# Reading a nanobody interface on an EfeO-type cupredoxin-like domain

The target, a bacterial EfeO-type cupredoxin-like domain-containing protein: MAVLGLLLLPGLSTAGPSDDVPTPQQQEQRIELLMRNYDFALSDPRPIRFGVPTVIILRNQDIVPHGFQSSALPTLRIRAQGEGLTAYGIGIEGFHVDPGKTLVLHFVPESNARLTFRCDLHPQMKGELFVLEIPSA

The starting binder, a 119-residue nanobody (VHH): QVQLVESGGGLVQPGGSLRLSCAASGSISGFLLTGWYRQAPGEQRESVASMTSSGKTNYADSVKGRFTISRDNAKNTVALQMNSLKPEDTAVYYCHALLKRRGKYEDYWGQGTQVTVSS

In silico complex, binder last:
């Protein structure tokens, strides 16, 4: 008697962009940036390195849309990932994030900088992040 | 051209204290950011503490409540008070400054001072 119909193919757990998988190598900088109470909050506001692949995770925790705009963005090659959408290119001036949504930005900062950013929808909502040339060895 | 020179490193027992000092040999007028970094053997240099020109400070989670950054603009010095030292604080500590000159951002680093926390 052959039990031919009970082939449970093992689900291939392909590693997508999993937010819970630890990175074994220090090849990427991750920044969580919360938009809450009409303000920006960095969970870790320490400076970052230029020349290193960088990920900003923008989380809108308010019930209104918020923007993330900076004069530094148009010179960066950005890959932006939202729900059901990936956008990429150069010349992007800013993003809007709908209430309760997350936007993930990938880029490589190309110089040391004081990165100032603001919400273009709420003019008093501002923040800054420093990008430094930090010697590696 | 700014030169940064650290001092105050040394050997200390766990639970002890050290004060690092960083003297700038040129004008520090207009420092946008200054701070302390550390590097242990085989590791990347990491931010320990930073201070903006307006006096806003930031600290690594591992040193919050134990380390304090301060700045004396008249003496062109930056200090790091390190209390309750632990063996994991053992590293070379580097002073850092960021300036903007002629539209360009420039990072300056000291040569480092060794801090060793060992019983």

Residues are numbered sequentially along each chain, not by an antibody scheme. All structures and binding outcomes here come from computation, and none has been checked by experiment.

The site on the target includes the strand residues Ala113, Arg114, Glu128 and Phe130, a loop bearing Pro45, Arg46, Pro47 and Arg49, the loop residue Asn112, and the tail from Leu132 to Ala137. The starting nanobody covers the target's Phe130 and Leu132 with Leu33 of CDR1 and Leu98 of CDR3. Its framework residues Tyr37, Arg45 and Trp109 lie along the tail, and Gln39 hydrogen-bonds to the backbone of target Ser136.

Each variant is built on the best design so far and compared with it.

## 1. What does Leu98Asn/Tyr105Asp do in CDR3?

Prediction: The pair greatly destabilizes the complex and is dropped.

Binder Leu98 rests on the target's Phe130 and Leu132, while Tyr105 lies against target Asn112, Ala113 and Arg114. The variant cannot be placed reliably, so its contacts are unknown. Trading two large side chains for short polar ones probably removes useful packing, but their effects cannot be separated.

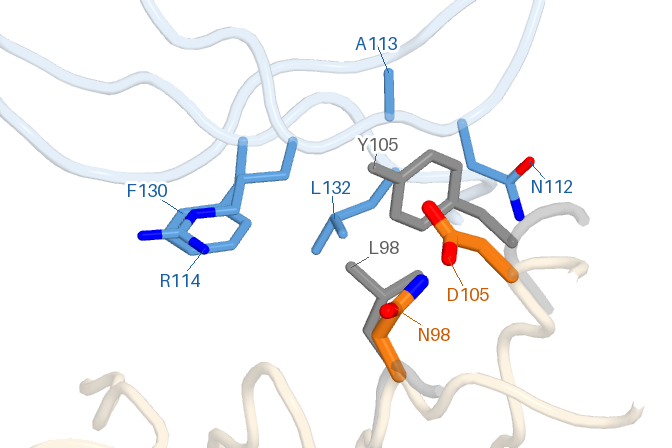
Leu98Asn/Tyr105Asp is laid onto the earlier pose near target Asn112, Arg114, Phe130 and Leu132, with old side chains gray, new ones orange and target residues blue. Here and below, any dashes link polar atoms that lie close in one sampled model; only those that persist from model to model count as bonds in the text.

## 2. How does Asn58Tyr fare in CDR2?

Prediction: This is a much poorer predicted binder, and Asn58 stays.

The asparagine touches the target's Pro45. An aromatic ring can pack well against proline, yet this variant yields no trustworthy pose, leaving no contacts to explain the result.

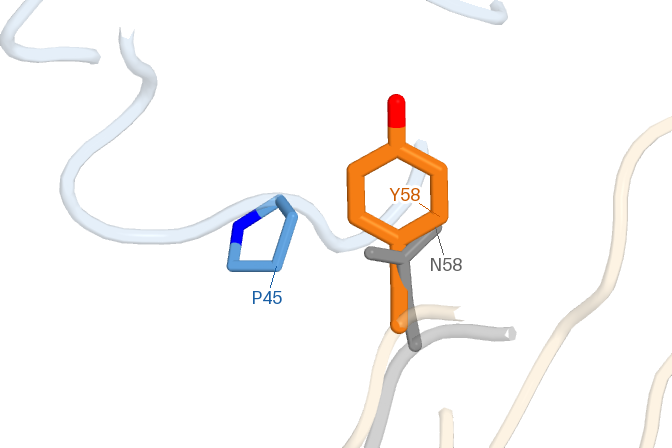
Asn58Tyr is shown beside target Pro45.

## 3. What follows from Leu32Glu in CDR1?

Prediction: The modelled interaction gets stronger, and this becomes the best design so far.

Binder Leu32 only grazes the target's Phe130, whereas glutamate forms a salt bridge with target Arg114. The gain plausibly comes from replacing an underused hydrophobic group with a complementary charge. It comes even though binder Tyr105 loses its backbone hydrogen bond to target Asn112.

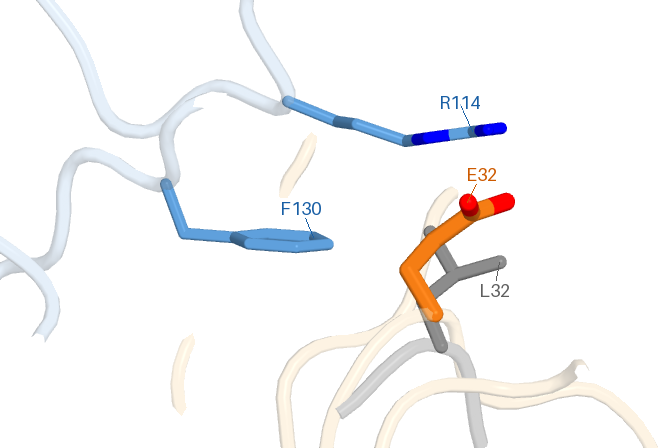
Leu32Glu is shown with target Arg114 and Phe130.

## 4. Does Asn58Gln make a difference?

Prediction: The change is harmless but brings no real gain, so it is not kept.

The longer amide still touches the target's Pro45 and adds a hydrogen bond to its backbone. Binder Tyr105 also regains its bond to target Asn112. Such bonds may be worth little when water could satisfy the same groups.

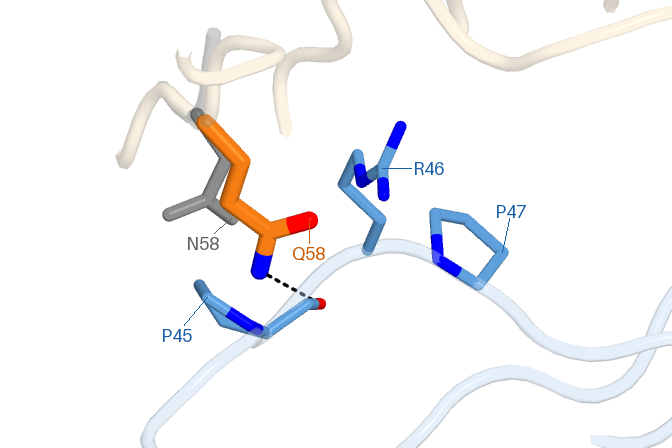
Asn58Gln is shown with target Pro45, Arg46 and Pro47.

## 5. What happens with Tyr105Phe/Asp107Tyr in CDR3?

Prediction: The modelled interaction weakens, and neither change is carried forward.

Binder Phe105 keeps the tyrosine's packing on target Asn112, Ala113 and Arg114. Binder Asp107 hydrogen-bonds to target Asn112 and the backbone of Glu133, while Tyr107 only packs against those residues and Leu132. Binder Leu33 and His96 both lose touch with target Leu132, which suggests that the new ring disturbs its neighbors.

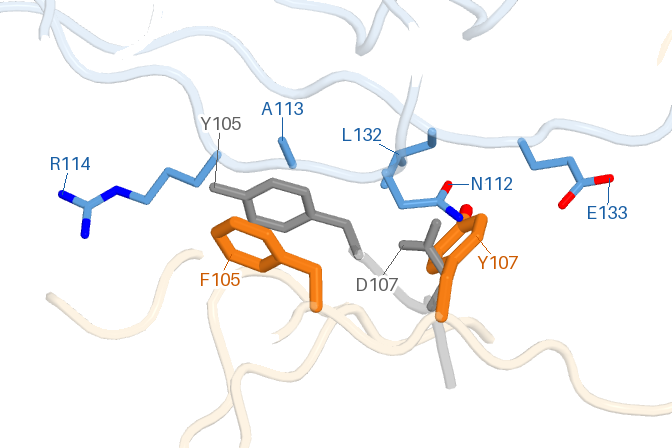
Tyr105Phe/Asp107Tyr is shown with target Asn112, Arg114, Leu132 and Glu133.

## 6. What about Tyr105Phe alone?

Prediction: Modelled binding is essentially unchanged, and Tyr105 stays.

Either ring covers the target's Asn112, Ala113 and Arg114, so the hydroxyl appears dispensable. This points to Asp107Tyr as the likely source of the loss in variant 5.

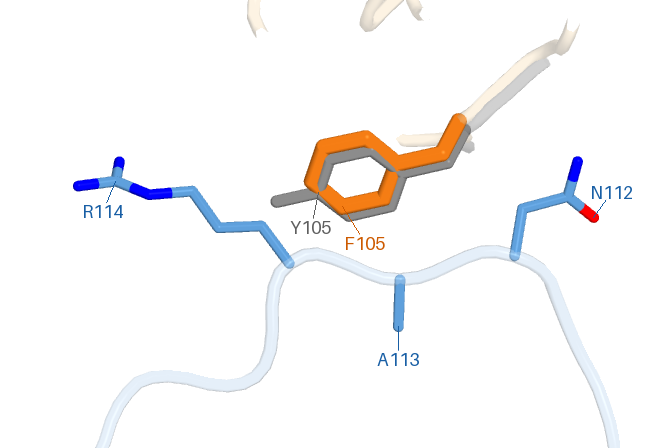
Tyr105Phe is shown with target Asn112, Ala113 and Arg114.

## 7. How does the complex respond to Ser50Phe in CDR2?

Prediction: The change stabilizes the complex and joins Glu32 in the best design so far.

Binder Ser50 makes no consistent contact with the target. Phenylalanine reaches the target's Pro45, Arg46 and Pro47. Proline rings and the aliphatic part of arginine are good partners for an aromatic face, so the ring probably buries surface that serine leaves uncovered.

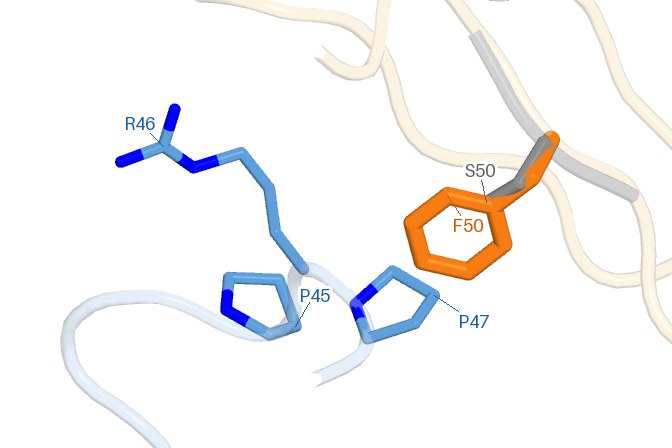
Ser50Phe is shown with target Pro45, Arg46 and Pro47.

## 8. What does Tyr105Glu/Asp107Val do?

Prediction: The result is a better predicted binder, and both changes are carried forward.

Binder Glu105 packs on target Asn112 and Ala113, giving up the tyrosine's contact with Arg114 and a backbone hydrogen bond to Asn112. Binder Val107 loses the aspartate's hydrogen bonds but still packs on target Asn112 and Leu132. Elsewhere, binder Tyr37 gains contact with target Leu132 as His96 loses it, and Glu32 now packs on target Arg114 without a salt bridge.

Valine removes a negative charge from beside the target's Glu133, and glutamate may suit the positive surroundings of target Arg114. Either could help, and neither is tested alone.

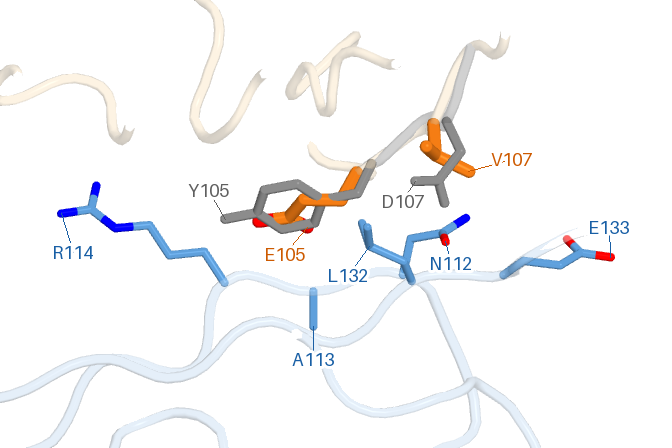
Tyr105Glu/Asp107Val is shown with target Asn112, Ala113, Arg114, Leu132 and Glu133.

## 9. How does Asn58Tyr fare in this background?

Prediction: Here it is harmless, with no clear advantage, and it is left out.

The tyrosine keeps the asparagine's contact with target Pro45 and also packs against and hydrogen-bonds to target Arg46. The contrast with variant 2 suggests that the effect of a change depends on the rest of the binder.

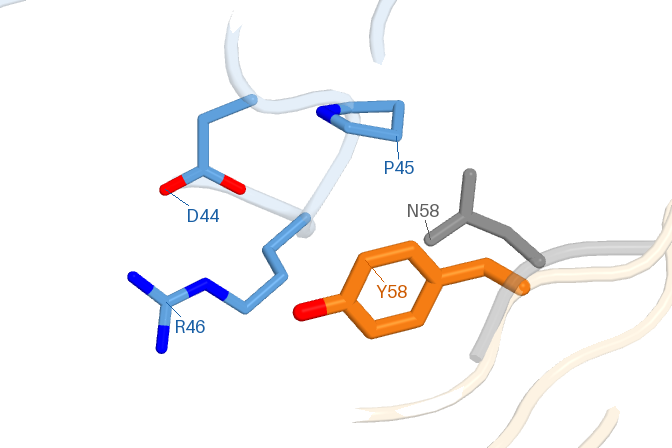
Asn58Tyr is shown with target Asp44, Pro45 and Arg46.

## 10. What comes of Ser53Tyr/Glu105Lys?

Prediction: The combination is harmful and is set aside.

In CDR2, binder Ser53 brushes the target's Arg114, while Tyr53 finds no lasting contact. Binder Lys105 keeps touching target Asn112 and gains a backbone hydrogen bond to it, but loses Ala113. A positive charge near target Arg114 may be unfavorable, although the tyrosine could also be responsible.

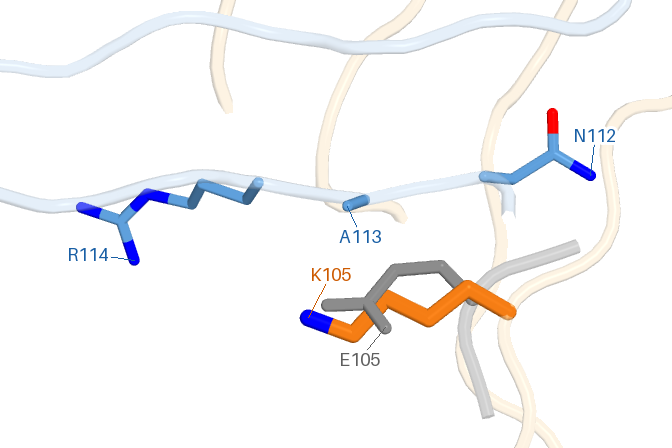
Glu105Lys is shown with target Asn112, Ala113 and Arg114.

## 11. Does Glu106Tyr matter in CDR3?

Prediction: The modelled interaction holds about steady, so Glu106 remains.

Both side chains only skim the target's Asn112. This binder position seems too peripheral for its charge or size to count for much.

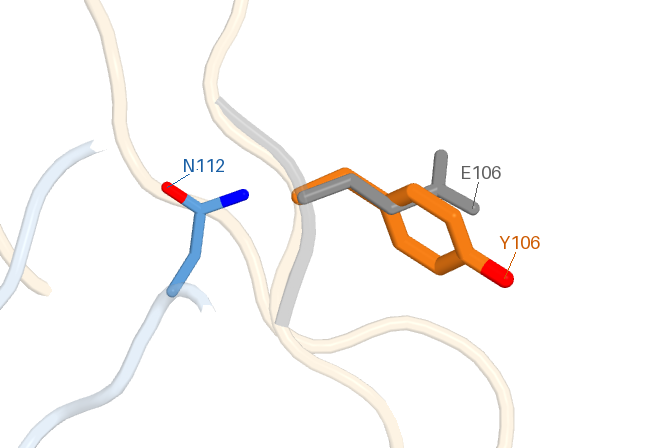
Glu106Tyr is shown beside target Asn112.

## 12. What is the effect of Leu33Val/Glu105Val?

Prediction: Together they destabilize the complex, and both are discarded.

Binder Val33 keeps the target's Phe130 but no longer reaches Leu132, and Val105 keeps target Asn112 but not Ala113. Binder Leu98 also loses target Phe130, and Val107 loses target Leu132. Binder Glu32 recovers its salt bridge, but the shorter side chains seem to loosen the hydrophobic center. Neither change can be singled out.

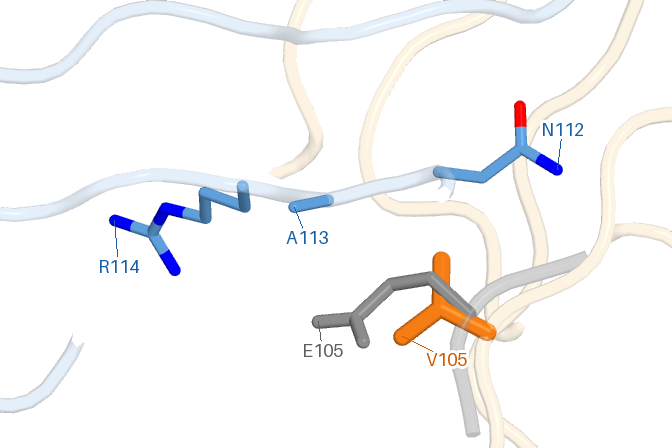
Glu105Val is shown with target Asn112, Ala113 and Arg114.

## 13. And Leu33Phe/Asn58Ser?

Prediction: Modelled binding is far weaker, so the pair is not adopted.

Binder Phe33 adds the target's Pro47 to the leucine's contacts with Phe130 and Leu132. Binder Ser58 keeps target Pro45 and adds hydrogen bonds to Asp44 and Arg46, and the Glu32 salt bridge returns. However, binder Leu98 trades target Leu132 for Ala113, Thr52 leaves target Phe130, and Gln39 loses its bond to target Ser136. The larger ring may displace the surrounding packing, though the serine's share is unknown.

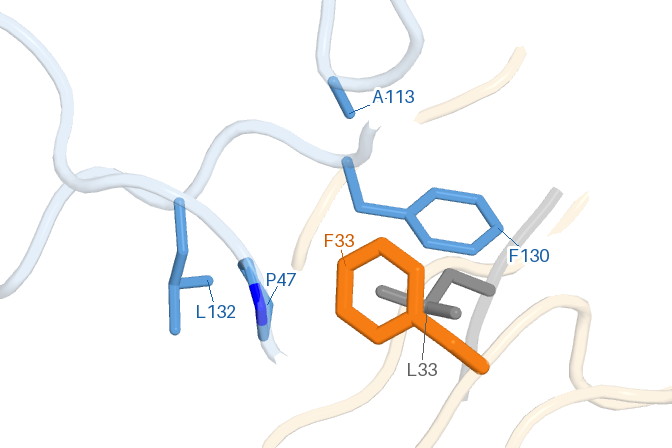
Leu33Phe is shown with target Pro47, Phe130 and Leu132.

## 14. How does Leu98Phe compare?

Prediction: It makes a poorer predicted binder, and Leu98 is retained.

The ring keeps the target's Phe130 and Leu132 and spreads onto Asn112, Ala113 and Arg114. Binder Glu32 switches from packing to a salt bridge with target Arg114, while Thr52 loses target Phe130. Touching more residues need not mean fitting better, and leucine's shape may suit this space more closely.

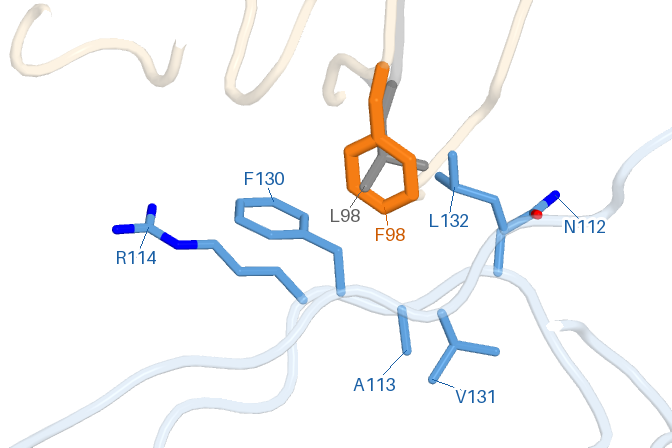
Leu98Phe is shown with target Asn112, Ala113, Arg114, Phe130 and Leu132.

## 15. What does Phe50Glu/Val107Thr do?

Prediction: The modelled interaction gets weaker, and the best design so far stands.

Binder Glu50 touches only Pro47 of the three target residues the ring covers, and forms no salt bridge with target Arg46. Binder Thr107 makes only faint contact with target Leu132 and Glu133, where valine packs on Asn112 and Leu132. Binder Gln39 and Thr52 lose their contacts too, while the Glu32 salt bridge returns. Lost nonpolar packing is a plausible cause, at either changed position or both.

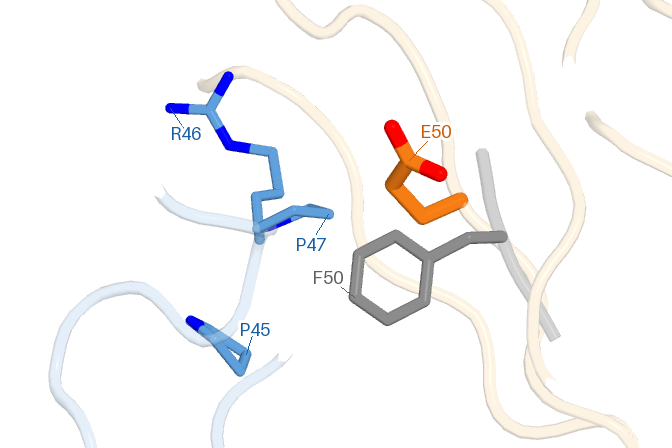
Phe50Glu is shown with target Pro45, Arg46 and Pro47.

## 16. What happens with Leu98Ile?

Prediction: The change is very harmful and is not taken up.

Isoleucine still touches the target's Phe130 and Leu132 and adds Ala113. Around it, binder Leu33 loses target Leu132 as Trp109 gains it, Glu105 loses target Asn112, and Gln39 loses its bond to target Ser136. Branching closer to the backbone may upset the local fit, but the contacts do not fully explain so large a loss.

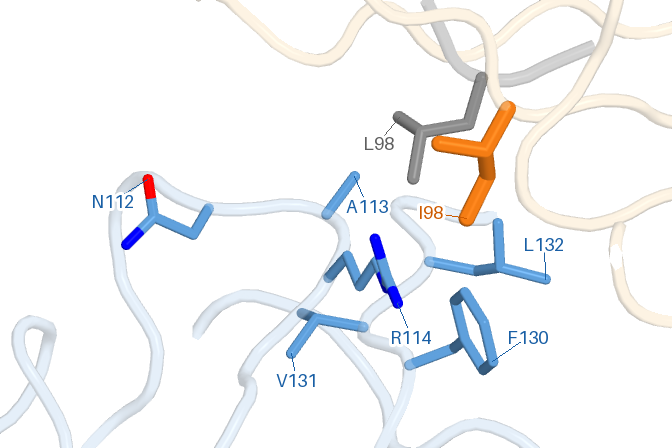
Leu98Ile is shown with target Asn112, Ala113, Phe130 and Leu132.

## 17. What does Thr52Val do in CDR2?

Prediction: It neither stabilizes nor destabilizes the complex appreciably, and Thr52 stays.

These similarly shaped side chains both pack on the target's Phe130, suggesting that the hydroxyl contributes little.

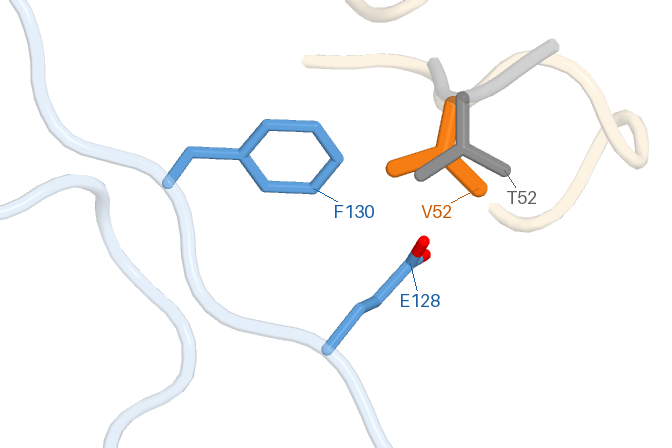
Thr52Val is shown with target Glu128 and Phe130.

## The resulting design

The best design overall is variant 8, which carries Leu32Glu/Ser50Phe/Tyr105Glu/Asp107Val. It is a far better predicted binder than the start, and its interface is modelled with confidence.

Its sequence: QVQLVESGGGLVQPGGSLRLSCAASGSISGFELTGWYRQAPGEQRESVAFMTSSGKTNYADSVKGRFTISRDNAKNTVALQMNSLKPEDTAVYYCHALLKRRGKEEVYWGQGTQVTVSS

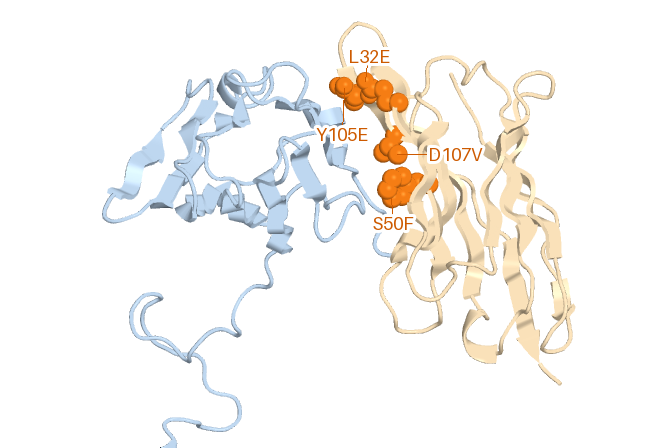
The final complex shows the target in pale blue and the binder in pale orange, with side chains that differ from the start as orange spheres.

## What this target wants from a binder

The predictions favor a closely fitted hydrophobic center over the target's Phe130 and Leu132, made by binder Leu33 and Leu98 with Thr52 alongside. Binder Tyr37, Gln39, Arg45 and Trp109 hold the target's tail, although none is varied here.

Around that center, the predictions favor an aromatic ring at binder position 50 against target Pro45 to Pro47, and glutamate at binder position 32 near target Arg114. The salt bridge there is not required, since the best design lacks it and several poorer predicted binders have it. Binder Glu105 and Val107 are favored as a pair, placing an acid near target Ala113 and a small nonpolar group on target Leu132.

The predictions argue against replacing binder Leu98, even with isoleucine, and against a bulky ring at position 107. Resizing binder Leu33, putting lysine at 105 and making 50 and 107 polar also look unfavorable, though each is seen only alongside another change. Binder positions 52, 58 and 106 offer no predicted gain from the changes tried, and tolerance at 58 depends on the background. Added contacts are a poor guide when they come at the expense of the central packing.